Scientist: A valine, the only residue of this site outside a helix, ends our target sequence, tubulin-specific chaperone A from Agaricomycetes. The binder is an antibody Fv, with heavy (HC) and light (LC) chains each numbered sequentially.

Target: MSDVASLRKQLKIKTGSAKRLYKEHRLYQKEAEDLKRKLDQHIADNAEEWDIKNTRRMLEESGKMITDSATRLGAVVQEIRDLVVAAEQNPELAEDEELMKARETLEEVSV

Starting design: VH: QVQLVQSGAEVKKPGASVKVSCKASGYTFRKYSINWVRQAPRQGLEWMGMINLSKRKTRYAQKFKDRVTMTRDTSTSTVYMELSSLRSEDTAVYYCARALTYIIERDYFDYWGQGTLVTVSS VL: DIVMTQTPLSLSVTPGQPASISCRSSESLPVLFGYTPLYWYLHKPGQPPQLLIYLVSNRYSGVPDRFSGSGSGTDFTLKISRVEAEDVGVYYCMQKDTGIRTFGGGTKVEIK

The predicted pose of the binder on its target:
């Protein structure tokens, strides 16, 4: 028999991880949007080459962080999906608070 | 058989409220969200909001945020949508629809209620 | 909220001919885990709306293969390869972003 306490604990831990990664991912997306506007403004203003190059570099790094956070989030989301499937098969967890929170987190991060 | 059965047509005066019910059967009620969509005469579909599995989250379209309340009664597998401060432009057919919102591949409106006509006239 | 703009507003088609419906969003729709939450519904007179296409290009169970969806970013298209009499109705795209859904204005399809 799977440990009900272990499954509940894993749901809690993975849900927390997904929430943090999702927040991180959204912050990098907003950062990239802001940097893109700044870059476009610099080009429109004929800003110094250094300002354009620096802003472009920052945008590139933000893009890497978007990709990295999305990859890590995807892995955690899949783990949560598997845990939710397992928990839904167990009558003792049908009304469990961590199962409900996991479902809400999956809903939120699926855009 | 999955079914969503809505309450009957209503006639209301401006300024009143209406509460439309949507009773679910044939599936695990608490796993699905219920979404409300309306269509005014000669107009398109308009999403109003949703209530999720636990009543811990409701999401409302900005247009209705101050006037709409959605609630659930899990013991009767019924969702309610209440729209207050009614105006003539709220005359519409109101639909409920389910979605499995925590699974992205199934987060769509597959089953709909039959619709409830709400008429607001002075 | 994201605004979805459909063109054309109406379409009159000879039976057996193709139809194409465009849907444009006011902002680029997000892509997370390879999915874009863009949907197509058909609303026939006297019936509730029915799902045709989910996540841009996936046909819902029972939807004929003459229906296909495509697109990315801000531009999405529903195609009907051969319009039949039963296809008459109003077609709506819908998007989801952060739990908020918005429908396009609709495209009425009629048979000539």
């Amino acid at each position: 028999m799977s440990d009900v306490a272990s499954l509940r604990k894993q749901l809690k831990i993975k849900t927390g991880s997904a929430k943090r990664l999702y927040k991180e991912h959204r912050l990098y997306q907003k950062e990239a949007e802001d940097l893109k506007r700044k870059l476009d403004q610099h080009i429109a203003d004929n800003a110094e080459e250094w300002d354009i190059k620096n802003t472009r570099r920052m945008l590139e790094e933000s893009g890497k962080m978007i990709t990295d956070s999305a990859t890590r989030l995807g892995a955690v989301v899949q783990e949560i999906r598997d845990l939710v499937v397992a928990a839904e098969q167990n009558p003792e967890l049908a009304e469990d608070e961590e199962l409900m929170k996991a479902r809400e987190t999956l809903e939120e991060v699926s855009v | 058989q999955v079914q969503l059965v809505q309450s009957g047509a209503e006639v209301k005066k401006p300024g009143a409220s209406v509460k439309v019910s949507c009773k679910a059967s044939g599936y695990t009620f608490r796993k699905y969200s219920i979404n409300w969509v309306r269509q005014a005469p000669r107009q398109g579909l308009e999403w109003m909001g949703m209530i999720n599995l636990s009543k811990r989250k409701t999401r409302y379209a900005q247009k209705f945020k101050d006037r709409v309340t959605m609630t659930r009664d899990t013991s009767t597998s019924t969702v309610y949508m209440e729209l207050s401060s009614l105006r003539s432009e709220d005359t519409a057919v109101y639909y409920c629809a389910r979605a499995l919102t925590y699974i992205i591949e199934r987060d769509y409106f597959d089953y709909w209620g039959q619709g409830t006509l709400v008429t607001v006239s002075s | 909220d994201i605004v979805m703009t459909q063109t054309p507003l109406s379409l009159s088609v000879t039976p057996g001919q193709p139809a194409s419906i465009s849907c444009r969003s006011s902002e680029s729709l997000p892509v997370l885990f390879g999915y874009t939450p863009l949907y197509w519904y058909l609303h026939k007179p006297g019936q509730p709306p029915q799902l045709l296409i989910y996540l841009v290009s996936n046909r819902y169970s029972g939807v004929p293969d003459r229906f296909s969806g495509s697109g990315s970013g801000t531009d999405f298209t529903l195609k009907i390869s051969r319009v039949e009499a039963e296809d008459v109705g109003v077609y709506y795209c819908m998007q989801k972003d952060t739990g908020i859904r918005t429908f396009g204005g609709g495209t009425k399809v009629e048979i000539k």

Colleague: That valine is V111; residues without HC or LC are the target's. Every structure and binding effect here is inferred by computation, not observed.

Scientist: What does HC Y102V do?

Colleague: This CDR-H3 tyrosine hydrogen-bonds to E88 and lies against R103, L106 and E107. The substitution is predicted to diminish binding greatly. No reliable pose emerges, but valine presumably lacks both the reach and the hydroxyl to span those residues.

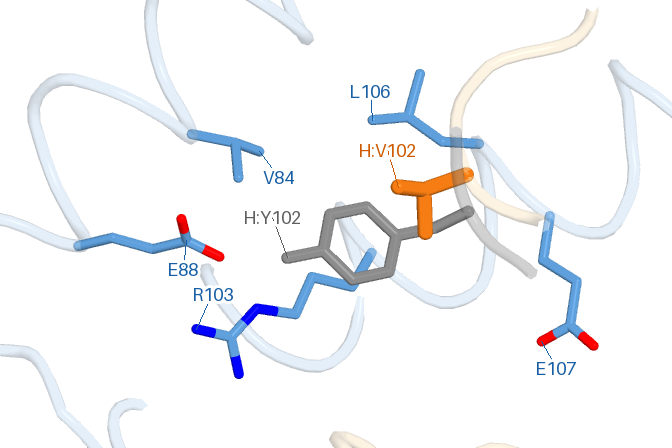
HC Y102V, with the old side chain gray, the new one orange, and target E88, R103, L106 and E107 blue. Dashes in these pictures mark polar contacts in a single prediction; the text goes by what most predictions agree on, which may be fewer bonds.

Scientist: And its neighbor, HC T101N?

Colleague: The threonine rests on E107 and hydrogen-bonds to it. This candidate is predicted to bind worse. Its placement is uncertain; asparagine is also polar, so threonine's compact, branched shape may matter.

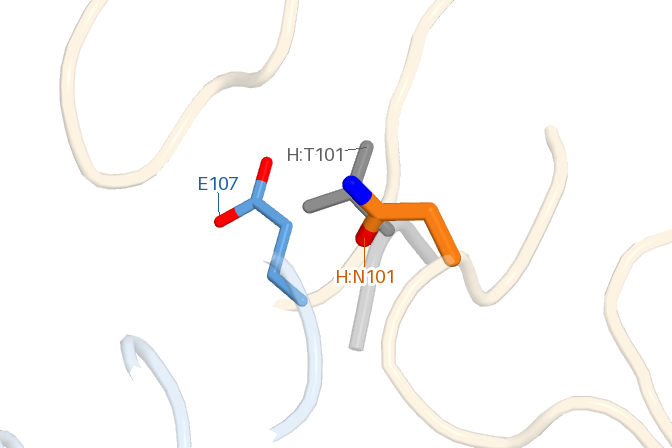
HC T101N beside target E107.

Scientist: What about HC N52S, in CDR-H2?

Colleague: The asparagine only grazes E107. Serine is predicted to boost binding greatly, making this the current lead. It hydrogen-bonds to E107, while HC K31, L53 and S54 gain contacts with R103, E104 or E107. A short hydroxyl side chain probably suits the carboxylate and lets the loop settle closer.

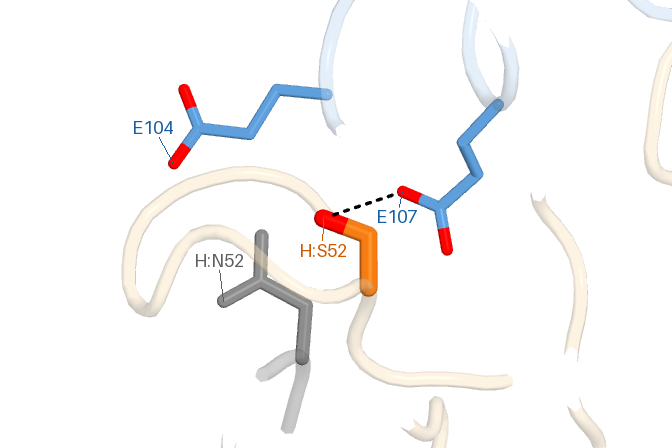
HC N52S near target E104 and E107.

Scientist: How do HC T101G and HC E105G fare together?

Colleague: The threonine holds E107, and the CDR-H3 glutamate forms a salt bridge with R81. The pair is predicted to be severely damaging, and no dependable pose results. Glycines remove both side chains and may loosen the loop, though their effects cannot be separated.

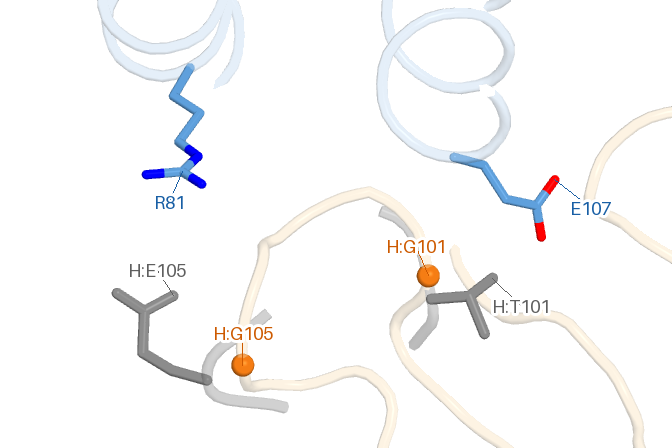
HC T101G and HC E105G with target R81 and E107.

Scientist: And HC K31Q with HC S52G?

Colleague: The CDR-H1 lysine pairs with E88 and touches the like-charged R103; the serine bonds to E107. This candidate is expected to reduce affinity sharply. Glutamine keeps the R103 contact without the salt bridge, and glycine hardly reaches E107. Those losses probably outweigh any relief of repulsion and a new contact between HC R30 and M100.

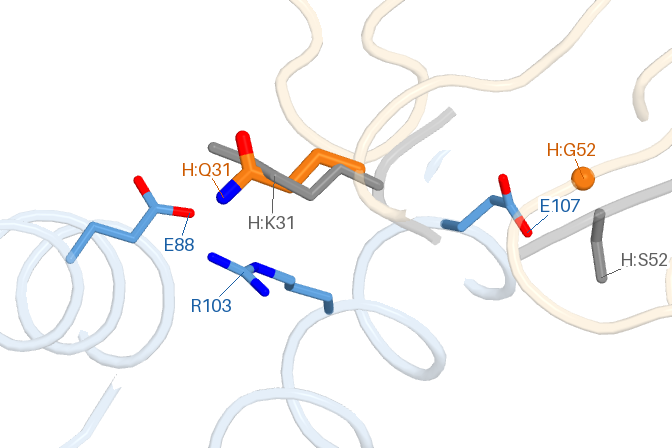
HC K31Q and HC S52G with target E88, R103 and E107.

Scientist: What happens with LC L32F and LC P37R, in CDR-L1?

Colleague: The leucine touches V111, while the proline has no lasting contact. Together the substitutions are expected to enhance affinity, and both join the current lead. Phenylalanine lies against V109 and S110, and arginine hydrogen-bonds to the backbone of S110 and V111. HC R30 also meets M100, and HC R59 meets V111. Arginine's long reach plausibly secures the target's tail, but either substitution could contribute.

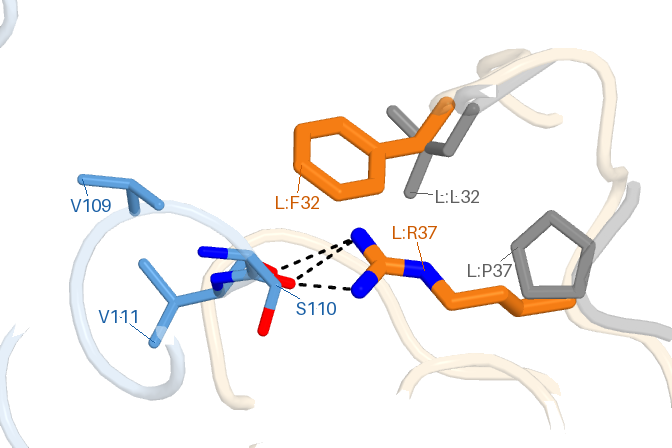
LC L32F and LC P37R beside target V109, S110 and V111.

Scientist: What of HC T101H with LC K96A?

Colleague: The threonine bonds to E107, while the CDR-L3 lysine now only brushes S110 and V111. The combination is predicted to destabilize the complex greatly. There is no trustworthy pose, but histidine may fit poorly where threonine sits, and losing the lysine may add to the cost.

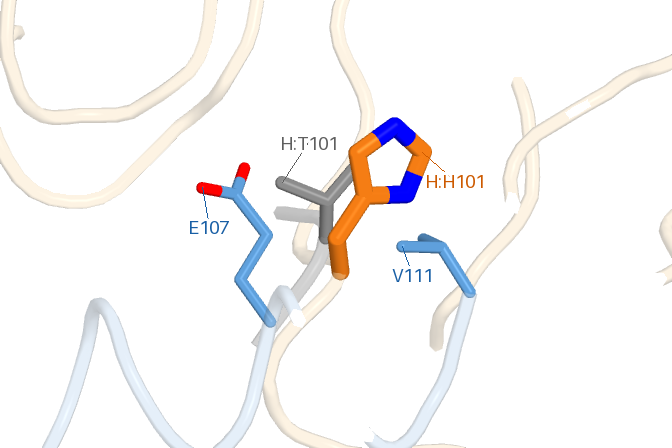
HC T101H with target E107 and V111.

Scientist: And HC R30K with LC T98I?

Colleague: The CDR-H1 arginine pairs with E95 and touches M100; the CDR-L3 threonine shares a backbone hydrogen bond with V111. This candidate is predicted to bind worse. Lysine keeps the salt bridge but loses M100, and isoleucine contacts V111 without the backbone bond. Either loss could be responsible.

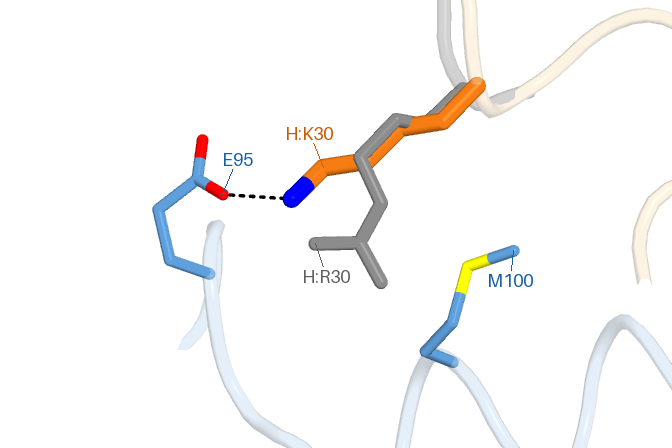
HC R30K near target E95 and M100.

Scientist: What does LC G99H do?

Colleague: This CDR-L3 glycine also bonds to V111, backbone to backbone. Histidine is predicted to diminish binding. It touches E108 and bonds to its backbone, and LC F32 gains V111. However, LC R37 loses both its bonds to the tail, and HC R59 loses V111, suggesting that the added bulk displaces the target's end.

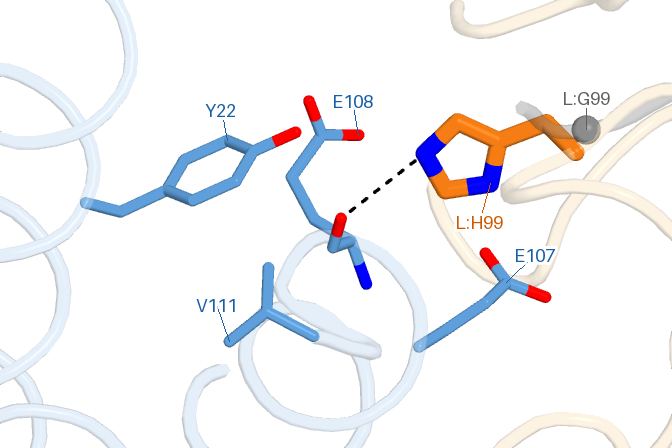
LC G99H with target Y22, E107, E108 and V111.

Scientist: How about HC R59F with LC F32L?

Colleague: The CDR-H2 arginine forms a salt bridge with E108 and touches V111; LC F32 covers V109 and S110. The pair is predicted to be advantageous and gives the new current lead. HC F59 rests against V111 and the restored leucine against S110, while HC L53 loses a contact with E104. An aromatic ring may suit the nonpolar valine enough to offset the lost salt bridge, although neither substitution is isolated.

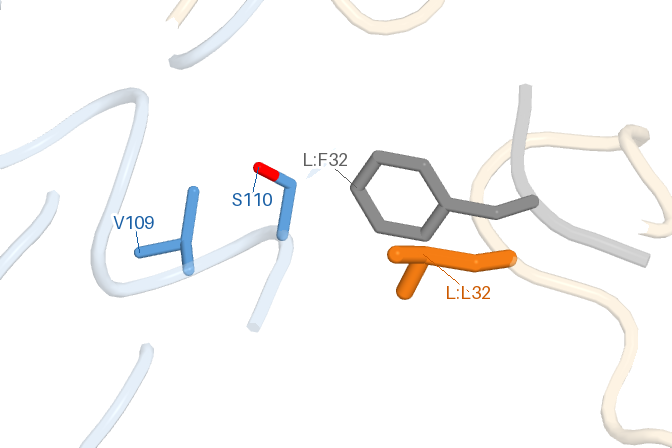
LC F32L beside target V109 and S110.

Scientist: And HC R30V with HC L53I?

Colleague: The arginine now touches just M100. The CDR-H2 leucine contacts R103 and E107, and its backbone bonds to E107. These substitutions are predicted to be tolerated, with binding about unchanged, so the current lead stays. Valine scarcely reaches M100, whereas isoleucine keeps leucine's contacts and adds M100 and E104. HC T101 also gains a backbone bond to S110. Gains and losses may cancel.

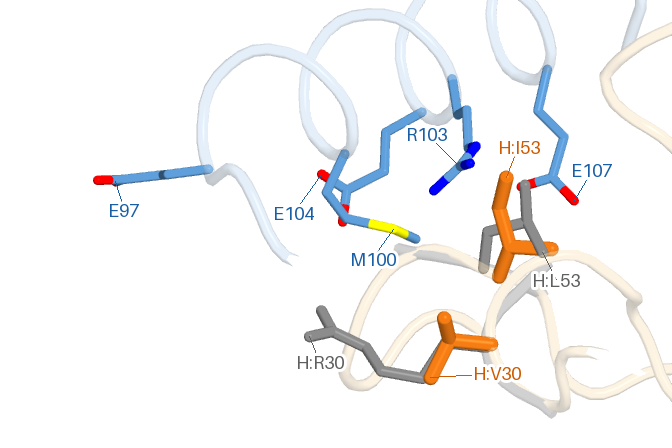
HC R30V and HC L53I with target M100, R103, E104 and E107.

Scientist: What about LC K96G?

Colleague: The lysine makes only glancing contact with S110 and V111. Glycine is expected to reduce affinity. It has no steady contact itself, and although HC Y102 gains a bond to R103, LC R37 and LC T98 lose theirs to V111. The lysine may therefore help position its neighbors.

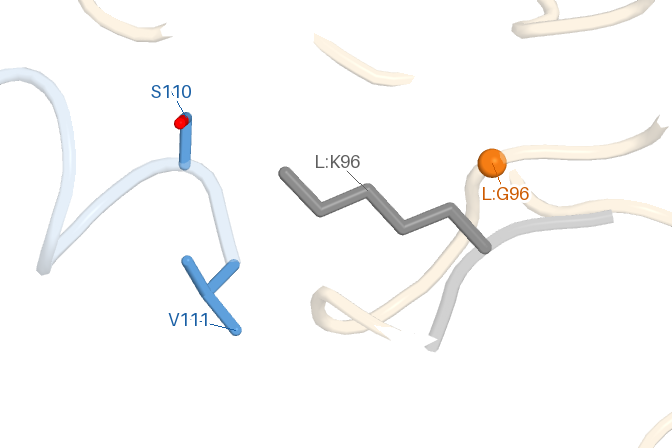
LC K96G near target S110 and V111.

Scientist: And HC S54K?

Colleague: This CDR-H2 serine skims E104 and E107. Lysine is predicted to leave binding about the same and is not carried forward. It lies against E104 without a salt bridge, perhaps explaining why the opposite charge brings no clear benefit.

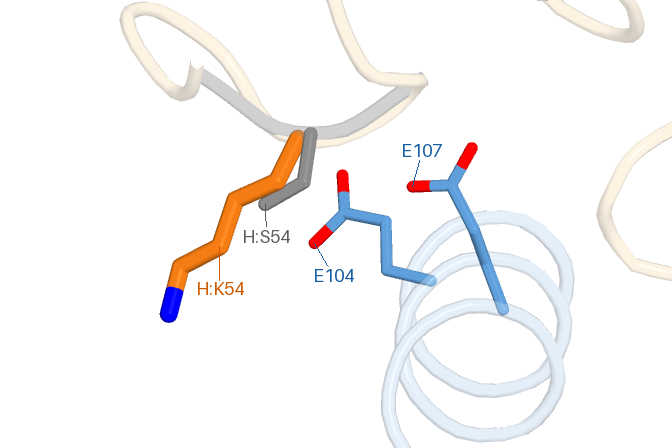
HC S54K near target E104 and E107.

Scientist: How does HC S52N with HC E105K compare?

Colleague: The serine bonds to E107, and the glutamate pairs with R81. This candidate is predicted to bind worse than the current lead. Asparagine touches E107 without the hydrogen bond, and lysine, probably repelled by R81, finds no stable partner. HC R30 trades M100 for a salt bridge with E95, and HC T101 gains a backbone bond to S110, apparently without compensating.

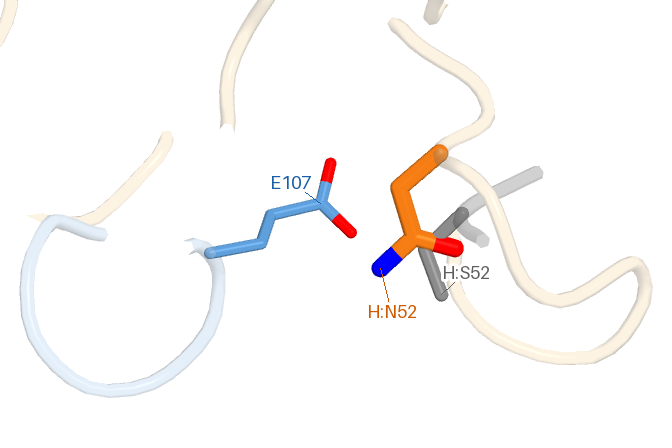
HC S52N beside target E107.

Scientist: Which design comes out best?

Colleague: The one carrying HC N52S, HC R59F and LC P37R. It is predicted to bind far better than the start, with a confidently modelled interface.

Its sequence: VH: QVQLVQSGAEVKKPGASVKVSCKASGYTFRKYSINWVRQAPRQGLEWMGMISLSKRKTFYAQKFKDRVTMTRDTSTSTVYMELSSLRSEDTAVYYCARALTYIIERDYFDYWGQGTLVTVSS VL: DIVMTQTPLSLSVTPGQPASISCRSSESLPVLFGYTRLYWYLHKPGQPPQLLIYLVSNRYSGVPDRFSGSGSGTDFTLKISRVEAEDVGVYYCMQKDTGIRTFGGGTKVEIK

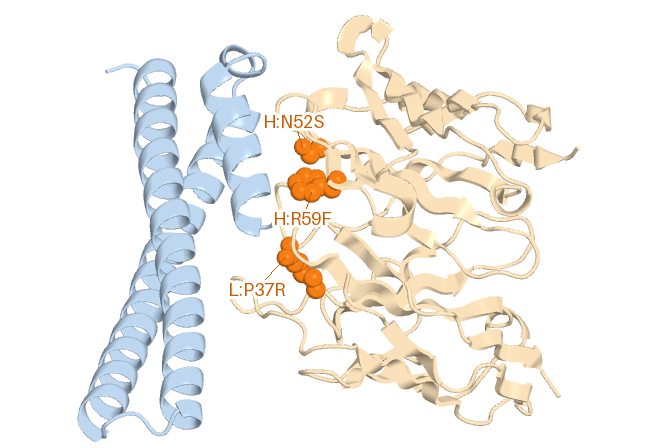
The final complex, target pale blue and binder pale orange, with side chains that differ from the start as orange spheres.

Scientist: So what does this target want from a binder?

Colleague: The predictions favor small hydroxyl side chains around E107, from HC S52 and HC T101, and the large ring of HC Y102 lying across R103, L106 and E107 while bonding to E88. They also favor keeping complementary charges, HC K31 for E88 and HC E105 for R81. At the tail, they favor LC R37 and LC T98 bonding to the target's backbone, with nonpolar HC F59 against V111. Those charge and tail preferences rest on paired substitutions, so they are less certain.

HC positions 30, 53 and 54 appear to allow some variation. The predictions argue against shrinking HC Y102, replacing either small hydroxyl at E107, adding bulk at LC G99, or stripping away LC K96 merely because it makes little direct contact.